Engineer: This site mixes oily side chains with charged ones across helices, strands and loops. How does a binder cover the former without stranding the latter away from water? The target is the ribosome association toxin RatA from Vibrio cholerae serotype O1, and the design is a 64-residue, three-helix minibinder.

Target sequence: MKQVSRSALVSFSAEQMFHLVNDVARYPEFLPGCSGSCVLEQSEAHMVASVDVSKAGISKTFTTSNQLTPGVSIAMSLVDGPFKTLRGGWFFTPLDEAACKVELRLEFEFSSKMIELAFGKIFNELTSNMVNAFTRRAKQVYGE

Starting binder: PSEEFKELLEEMKENLTPEEAKILLYMLMFMMMFSGDPDDESQEEMEEMFELALEILKEAEENN

Analyst: Every structure and binding change here is a computational prediction, unconfirmed by measurement. All mutations are in the binder, and each mutant is compared with the parent, the best design so far.

Engineer: Following Y26K and L28I in helix 2, how does binding compare with the start?

Analyst: It is predicted to be comparable, so the parent stays. The tyrosine at 26 lies against target K60 and P82, whereas lysine meets target F62 and F83, perhaps an even trade. Position 28 gives up only a faint contact.

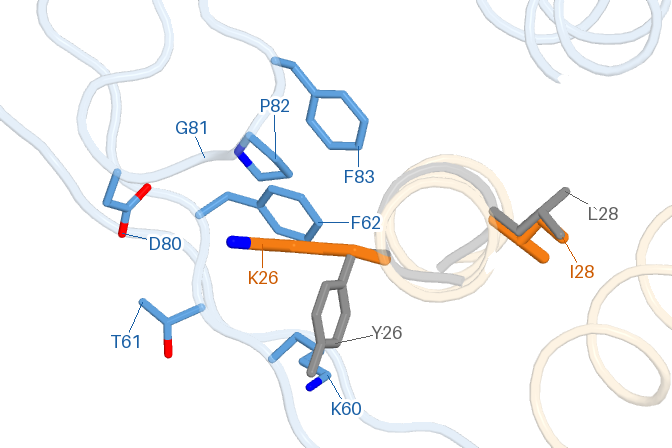
Y26K and L28I near target K60, F62, P82 and F83, with old side chains gray, new ones orange and target residues blue. These views use one predicted model apiece and draw its polar contacts as dashes; the discussion ignores those that don't recur across predictions.

Engineer: Should I prioritize L24M in helix 2 with S42R in helix 3?

Analyst: Yes, though predicted binding rises only slightly. This becomes the parent. Methionine keeps leucine's contact with target F119. Arginine stays against target E125, as serine does, and also reaches target I122. Its length and positive charge may suit that oily, acidic edge.

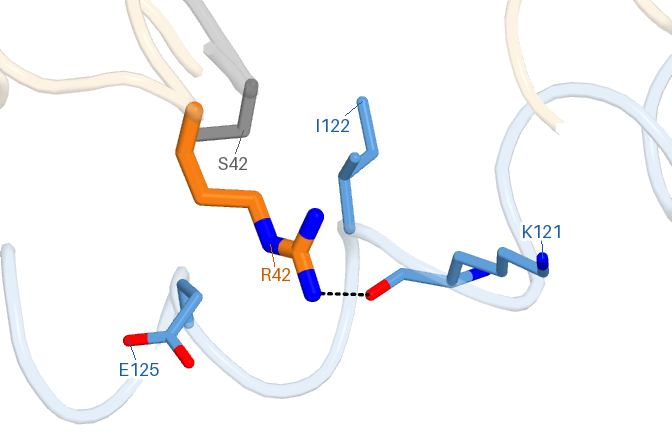
S42R beside target K121, I122 and E125.

Engineer: How does Y26F, with E47Q and L54R in helix 3, change affinity?

Analyst: It is expected to lower it, so the parent stays. Phenylalanine keeps target K60 and adds target F62, L78, G81 and P82, while position 54 remains against target I58. Neutral glutamine loses the salt bridge to target K55, a possible cost that this combination cannot isolate.

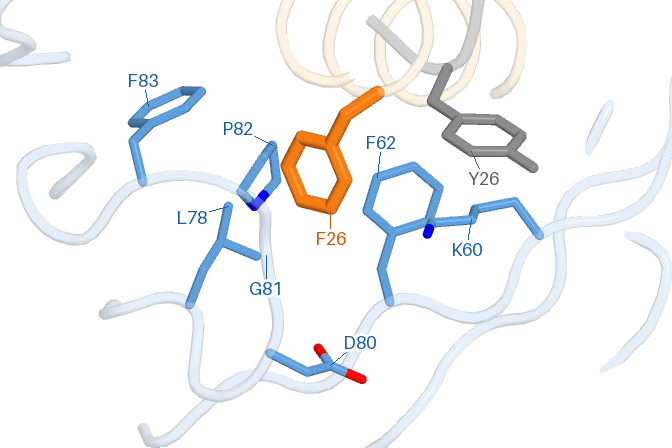
Y26F among target K60, F62, L78 and P82.

Engineer: Is the mutant with M12L, K22D, Y26F and L28A a poorer binder than the parent?

Analyst: No, it is predicted to bind better, and it becomes the parent. In helix 1, L12 firms up a marginal contact with target A118. In helix 2, aspartate replaces an unengaged lysine and forms a salt bridge with target K60. F26 extends from that lysine across target T61, F62, G81 and P82, while the small A28 withdraws from target F119. Charge pairing and broader ring contact plausibly both help.

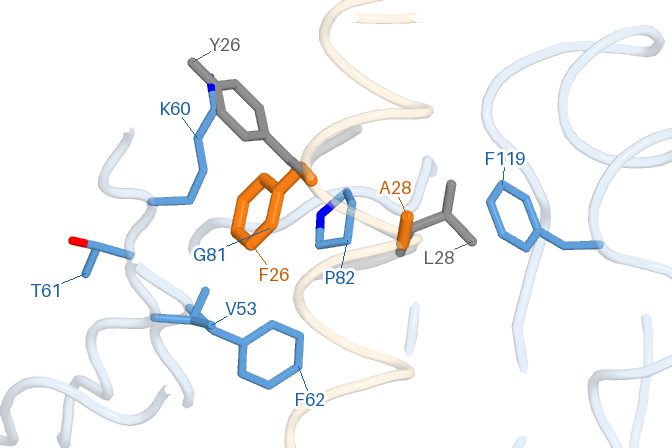
Y26F and L28A with target K60, F62, P82 and F119.

Engineer: True or false: I23L, M24W, F34W and S35V, in helix 2 and the following loop, would impair recognition.

Analyst: True, predicted recognition is far worse, and the parent stays. W34 trades target L31 and N129 for target W90 and F134, while W24 spreads beyond target F119 along its helix. L23 exchanges target S111 for F110, and position 35 stays peripheral. The bulky tryptophans may shift how the binder sits.

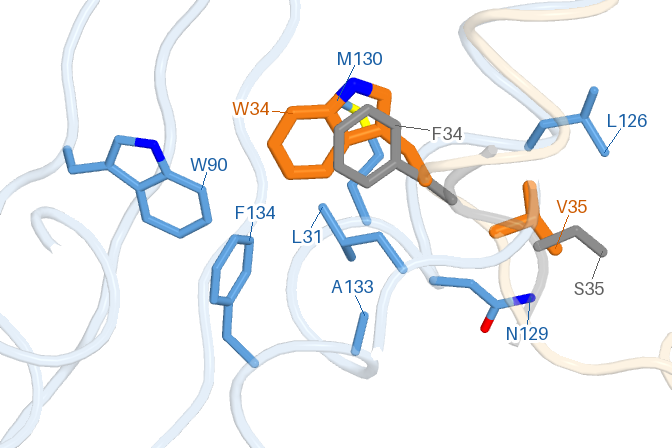
F34W and S35V near target L31, W90, M130 and F134.

Engineer: After L16M in the first loop, F26W and R42I, how does the mutant compare?

Analyst: It binds worse in the predictions and is set aside. Position 16 still meets target M114, but tryptophan loses target T61, and isoleucine cannot keep arginine's salt bridge to target E125. Either loss might contribute.

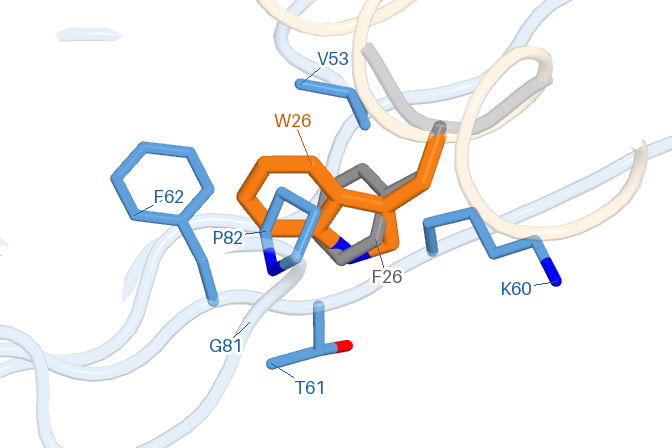
F26W beside target K60, T61, F62 and P82.

Engineer: Should I prioritize K13Y, I23N, F26S and S35V?

Analyst: No, computed binding falls, so keep the parent. Serine retains target K60 and F62 but lacks the ring's reach to target T61, G81 and P82. N23 loses target S111, V35 gains target L126, and position 13 stays off the interface. Reduced hydrophobic coverage is a plausible cause.

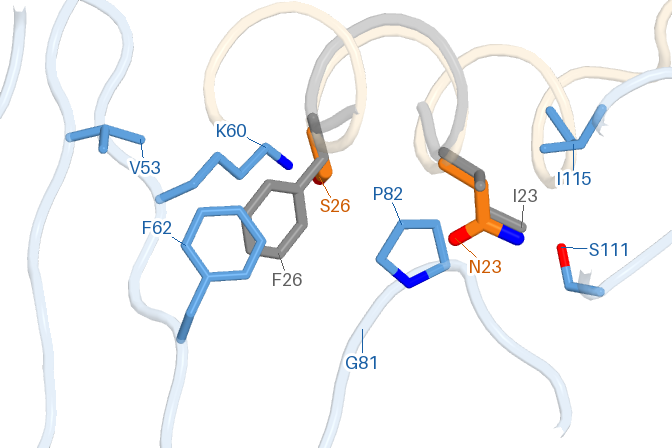
F26S and I23N with target K60, F62, P82 and I115.

Engineer: What do L25I in helix 2, and E45Q and M46L in helix 3, do to affinity?

Analyst: They are predicted to raise it, and all carry forward. The contacts explain little. Position 25 still skims target I58 and K60, position 46 still rests on target F119 and I122, and Q45 only begins to graze the latter. Elsewhere, binder F34 gains a backbone hydrogen bond to target N129.

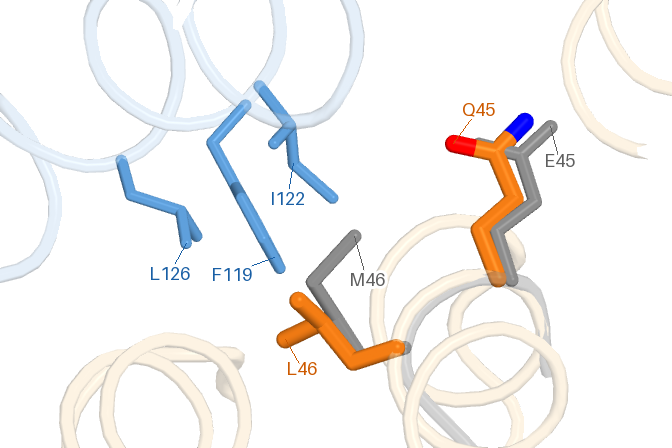
M46L and E45Q near target F119, I122 and L126.

Engineer: Is the helix 2 mutant M24N, M32Q, F34M a poorer binder than this parent?

Analyst: Yes, it is modelled as poorer and is dropped. N24 still meets target F119, but Q32 loosens from target K55. M34 keeps target M130 while losing target L31 and the backbone bond to target N129. Polar amides and a missing ring may cover this surface less well.

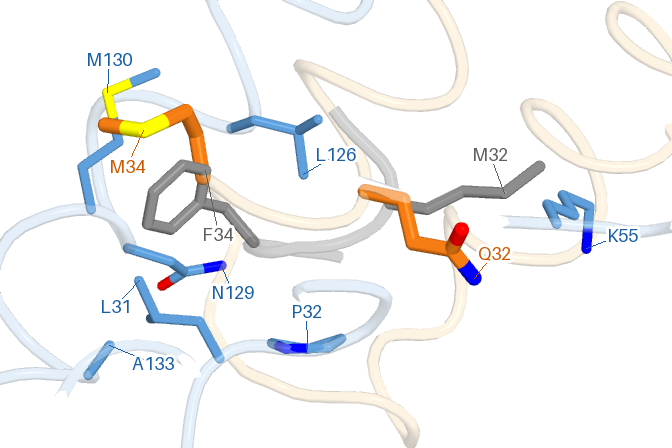
F34M and M32Q with target L31, K55, N129 and M130.

Engineer: True or false: E11F, I23Q, R42T and M49L would impair recognition.

Analyst: False, predicted recognition holds steady, and the parent stays. Position 11 moves from target L117 to M114, and position 42 exchanges target I122 for E125. Q23 loses target P82 but hydrogen-bonds to target S111, while L49 keeps methionine's partners. These trades may cancel.

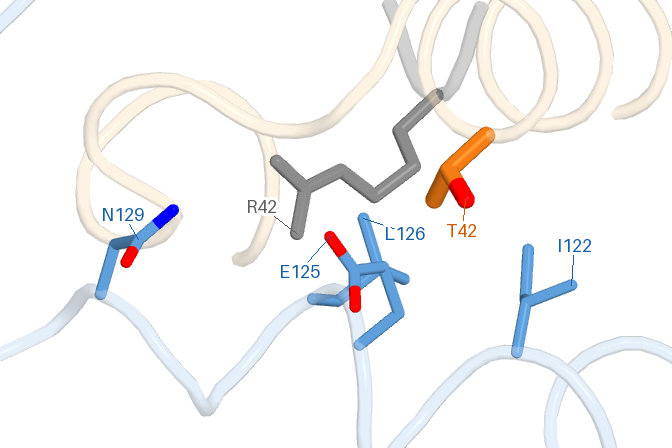
R42T beside target I122, E125 and L126.

Engineer: With L16M and E47Q, how does binding compare?

Analyst: Computed binding is about equal, so neither is kept. M16 settles closer to target M114, and the salt bridge from position 47 to target K55 becomes a hydrogen bond. A neutral polar partner may suffice there, provided it stays engaged.

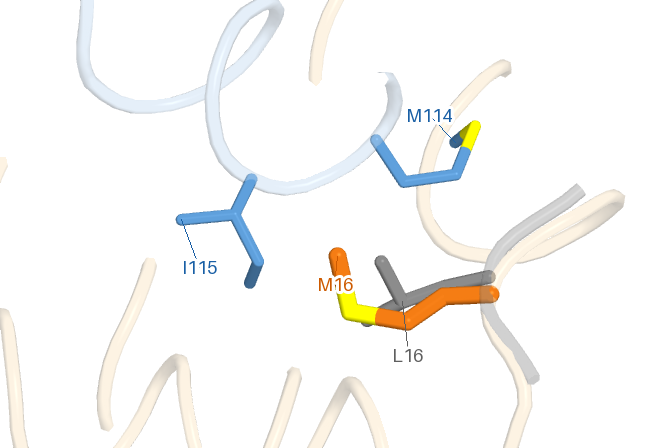
L16M next to target M114 and I115.

Engineer: Should L12Y, L16M, F26W and M32Q be a priority?

Analyst: No, predicted binding falls sharply, and the parent stays. Y12 adds hydrogen bonds to the target backbone at L117 and A118, as W26 does at target T61, while position 16 remains marginal. Yet binder L8 and E11 lose target L117, and Q32 slackens against target K55. The new bonds apparently cannot offset disturbed packing.

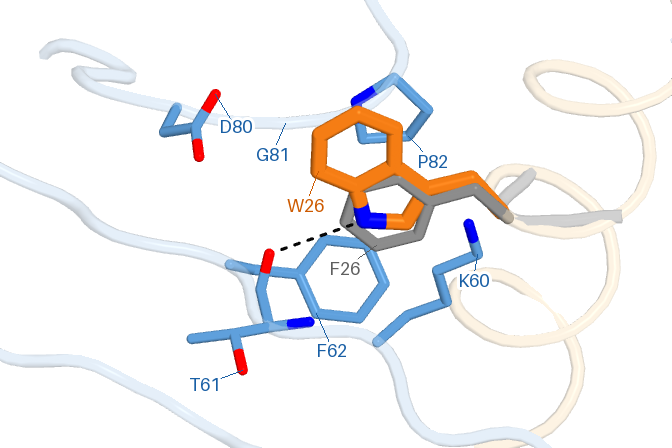
F26W among target K60, T61, D80 and P82.

Engineer: How do I25S, M49L and L54E change affinity?

Analyst: They are expected to leave it about unchanged, so the parent remains. S25 loses only glancing contacts, L49 keeps target F119 but releases target A118, and E54 moves closer to target I58. These positions seem fairly tolerant.

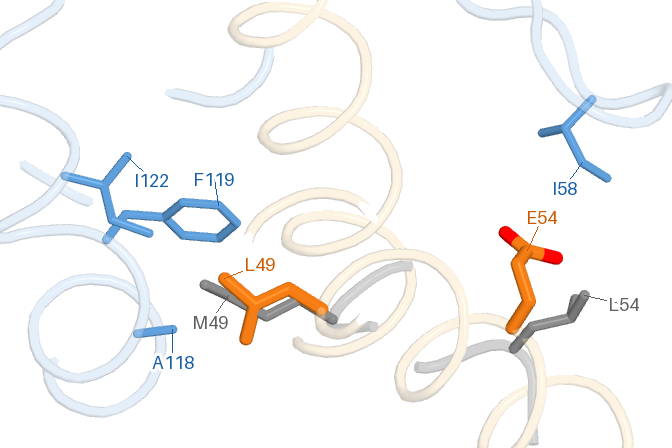
M49L and L54E with target I58, A118 and F119.

Engineer: Is the mutant with F26W, S35V, R42T and L54M a poorer binder?

Analyst: No, it is predicted to be equivalent, and the parent stays. W26 again reaches target D80 and bonds to the backbone of target T61. T42 trades hydrophobic contacts for a hydrogen bond to target E125, M54 closes on target I58, and position 35 remains marginal. Tryptophan at 26 therefore looks tolerable in some combinations.

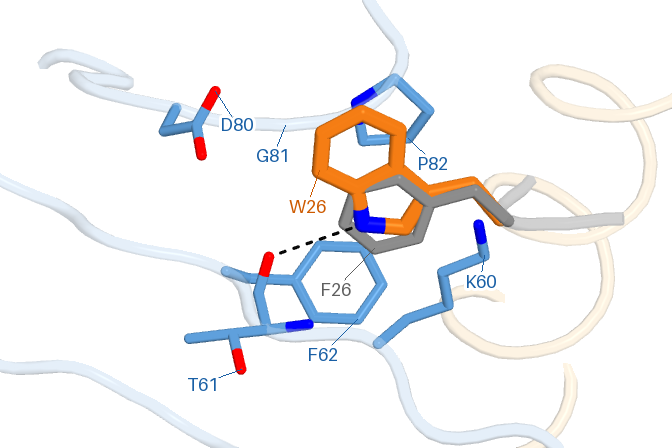
F26W near target T61, F62, D80 and G81.

Engineer: True or false: L8S, F30M and R42N, one in each helix, would impair recognition.

Analyst: True, modelled recognition weakens, so none is kept. Serine loses leucine's contact with target A118, M30 exchanges target M130 for P82, and N42 loses target L126. Shorter side chains and the loss of a ring may leave oily surface uncovered.

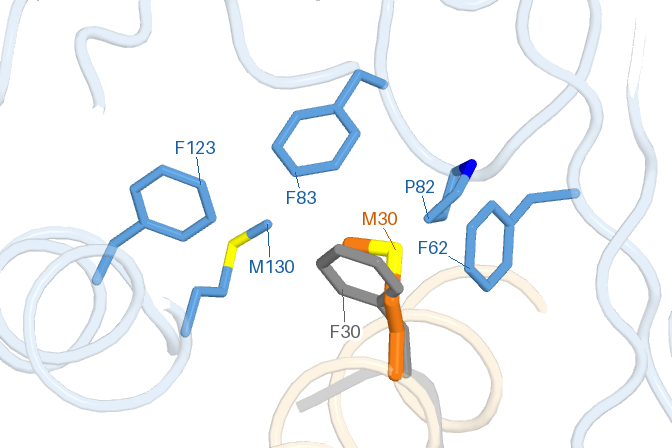
F30M among target F62, P82, F83 and M130.

Engineer: Following S35V and G36P in the second loop, with Q43Y and L54R in helix 3, how does binding compare?

Analyst: It is predicted to be better, making this the parent. V35 and R54 turn glancing contacts into steady ones with target L126 and I58, respectively. P36 only skims the target, and Y43 newly brushes target K55. Proline in place of flexible glycine may steady the loop. S35V and L54R also occur in mutants that fare worse, so context seems to matter.

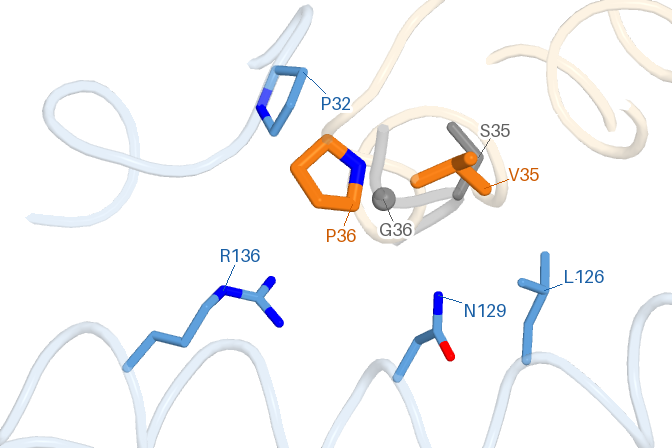
S35V and G36P beside target P32, L126, N129 and R136.

Engineer: Should I prioritize M24Y, M32V and Q45M?

Analyst: No, expected binding drops steeply, and the parent stays. Y24 spreads from target F119 onto I115 and A118, while binder I23 loses target I115, suggesting crowding. The short V32 no longer reaches target K55, and M45 loses a faint contact with target I122.

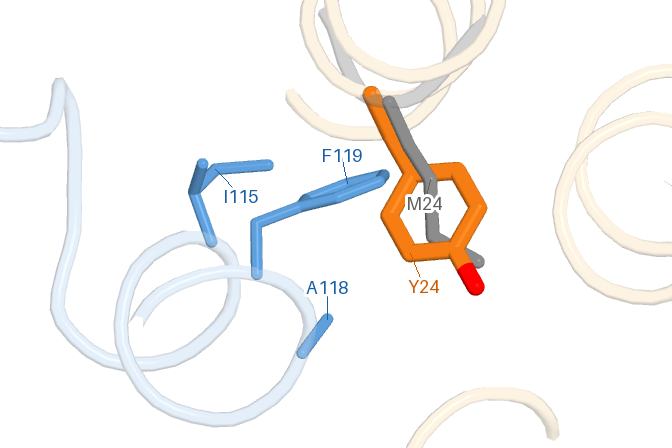
M24Y against target I115, A118 and F119.

Engineer: Which design is best overall?

Analyst: The current parent, which is predicted to bind far better than the start and has a confidently modelled interface. It carries M12L, K22D, L24M, L25I, Y26F, L28A, S35V, G36P, S42R, Q43Y, E45Q, M46L and L54R.

Final binder: PSEEFKELLEELKENLTPEEADIMIFMAMFMMMFVPDPDDERYEQLEEMFELAREILKEAEENN

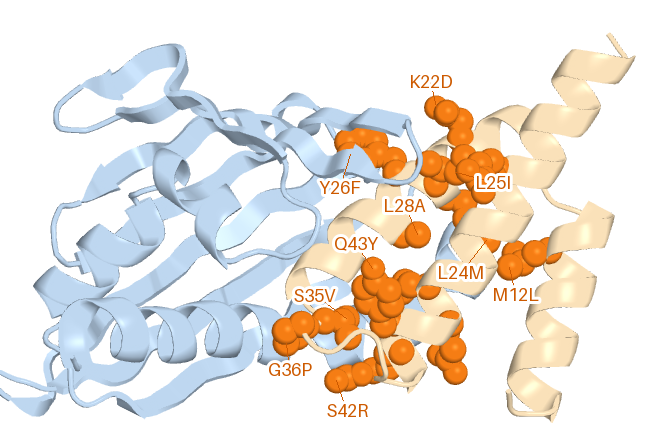
The whole final complex, with the target pale blue, the binder pale orange and side chains that differ from the start as orange spheres.

Engineer: What does this target want from a binder?

Analyst: The predictions favor a hydrophobic helix 2 at the center, though mutations always come in groups, so individual preferences are inferred. Phenylalanine suits binder position 26 against target K60, F62 and P82, position 30 against target F62, F83 and M130, and position 34 against target L31 and M130. Flexible methionine suits position 24 beside target F119 and position 32 along target K55, whose hydrocarbon stem offers a packing surface. Binder M27, M29, M31 and M33 fill out this face, with no alternatives tested.

Around that center, they favor aliphatic side chains at binder positions 8, 12, 35 and 46, against the target helix from L117 to L126. Binder D22 and E47 pair with target K60 and K55, although glutamine can serve at 47.

They argue against large aromatics or asparagine at binder position 24, glutamine or valine at 32, serine at 8 or 26, and replacing the phenylalanines at 30 and 34. Extra bulk or hydrogen bonds appear to offer little when neighboring residues lose their packing.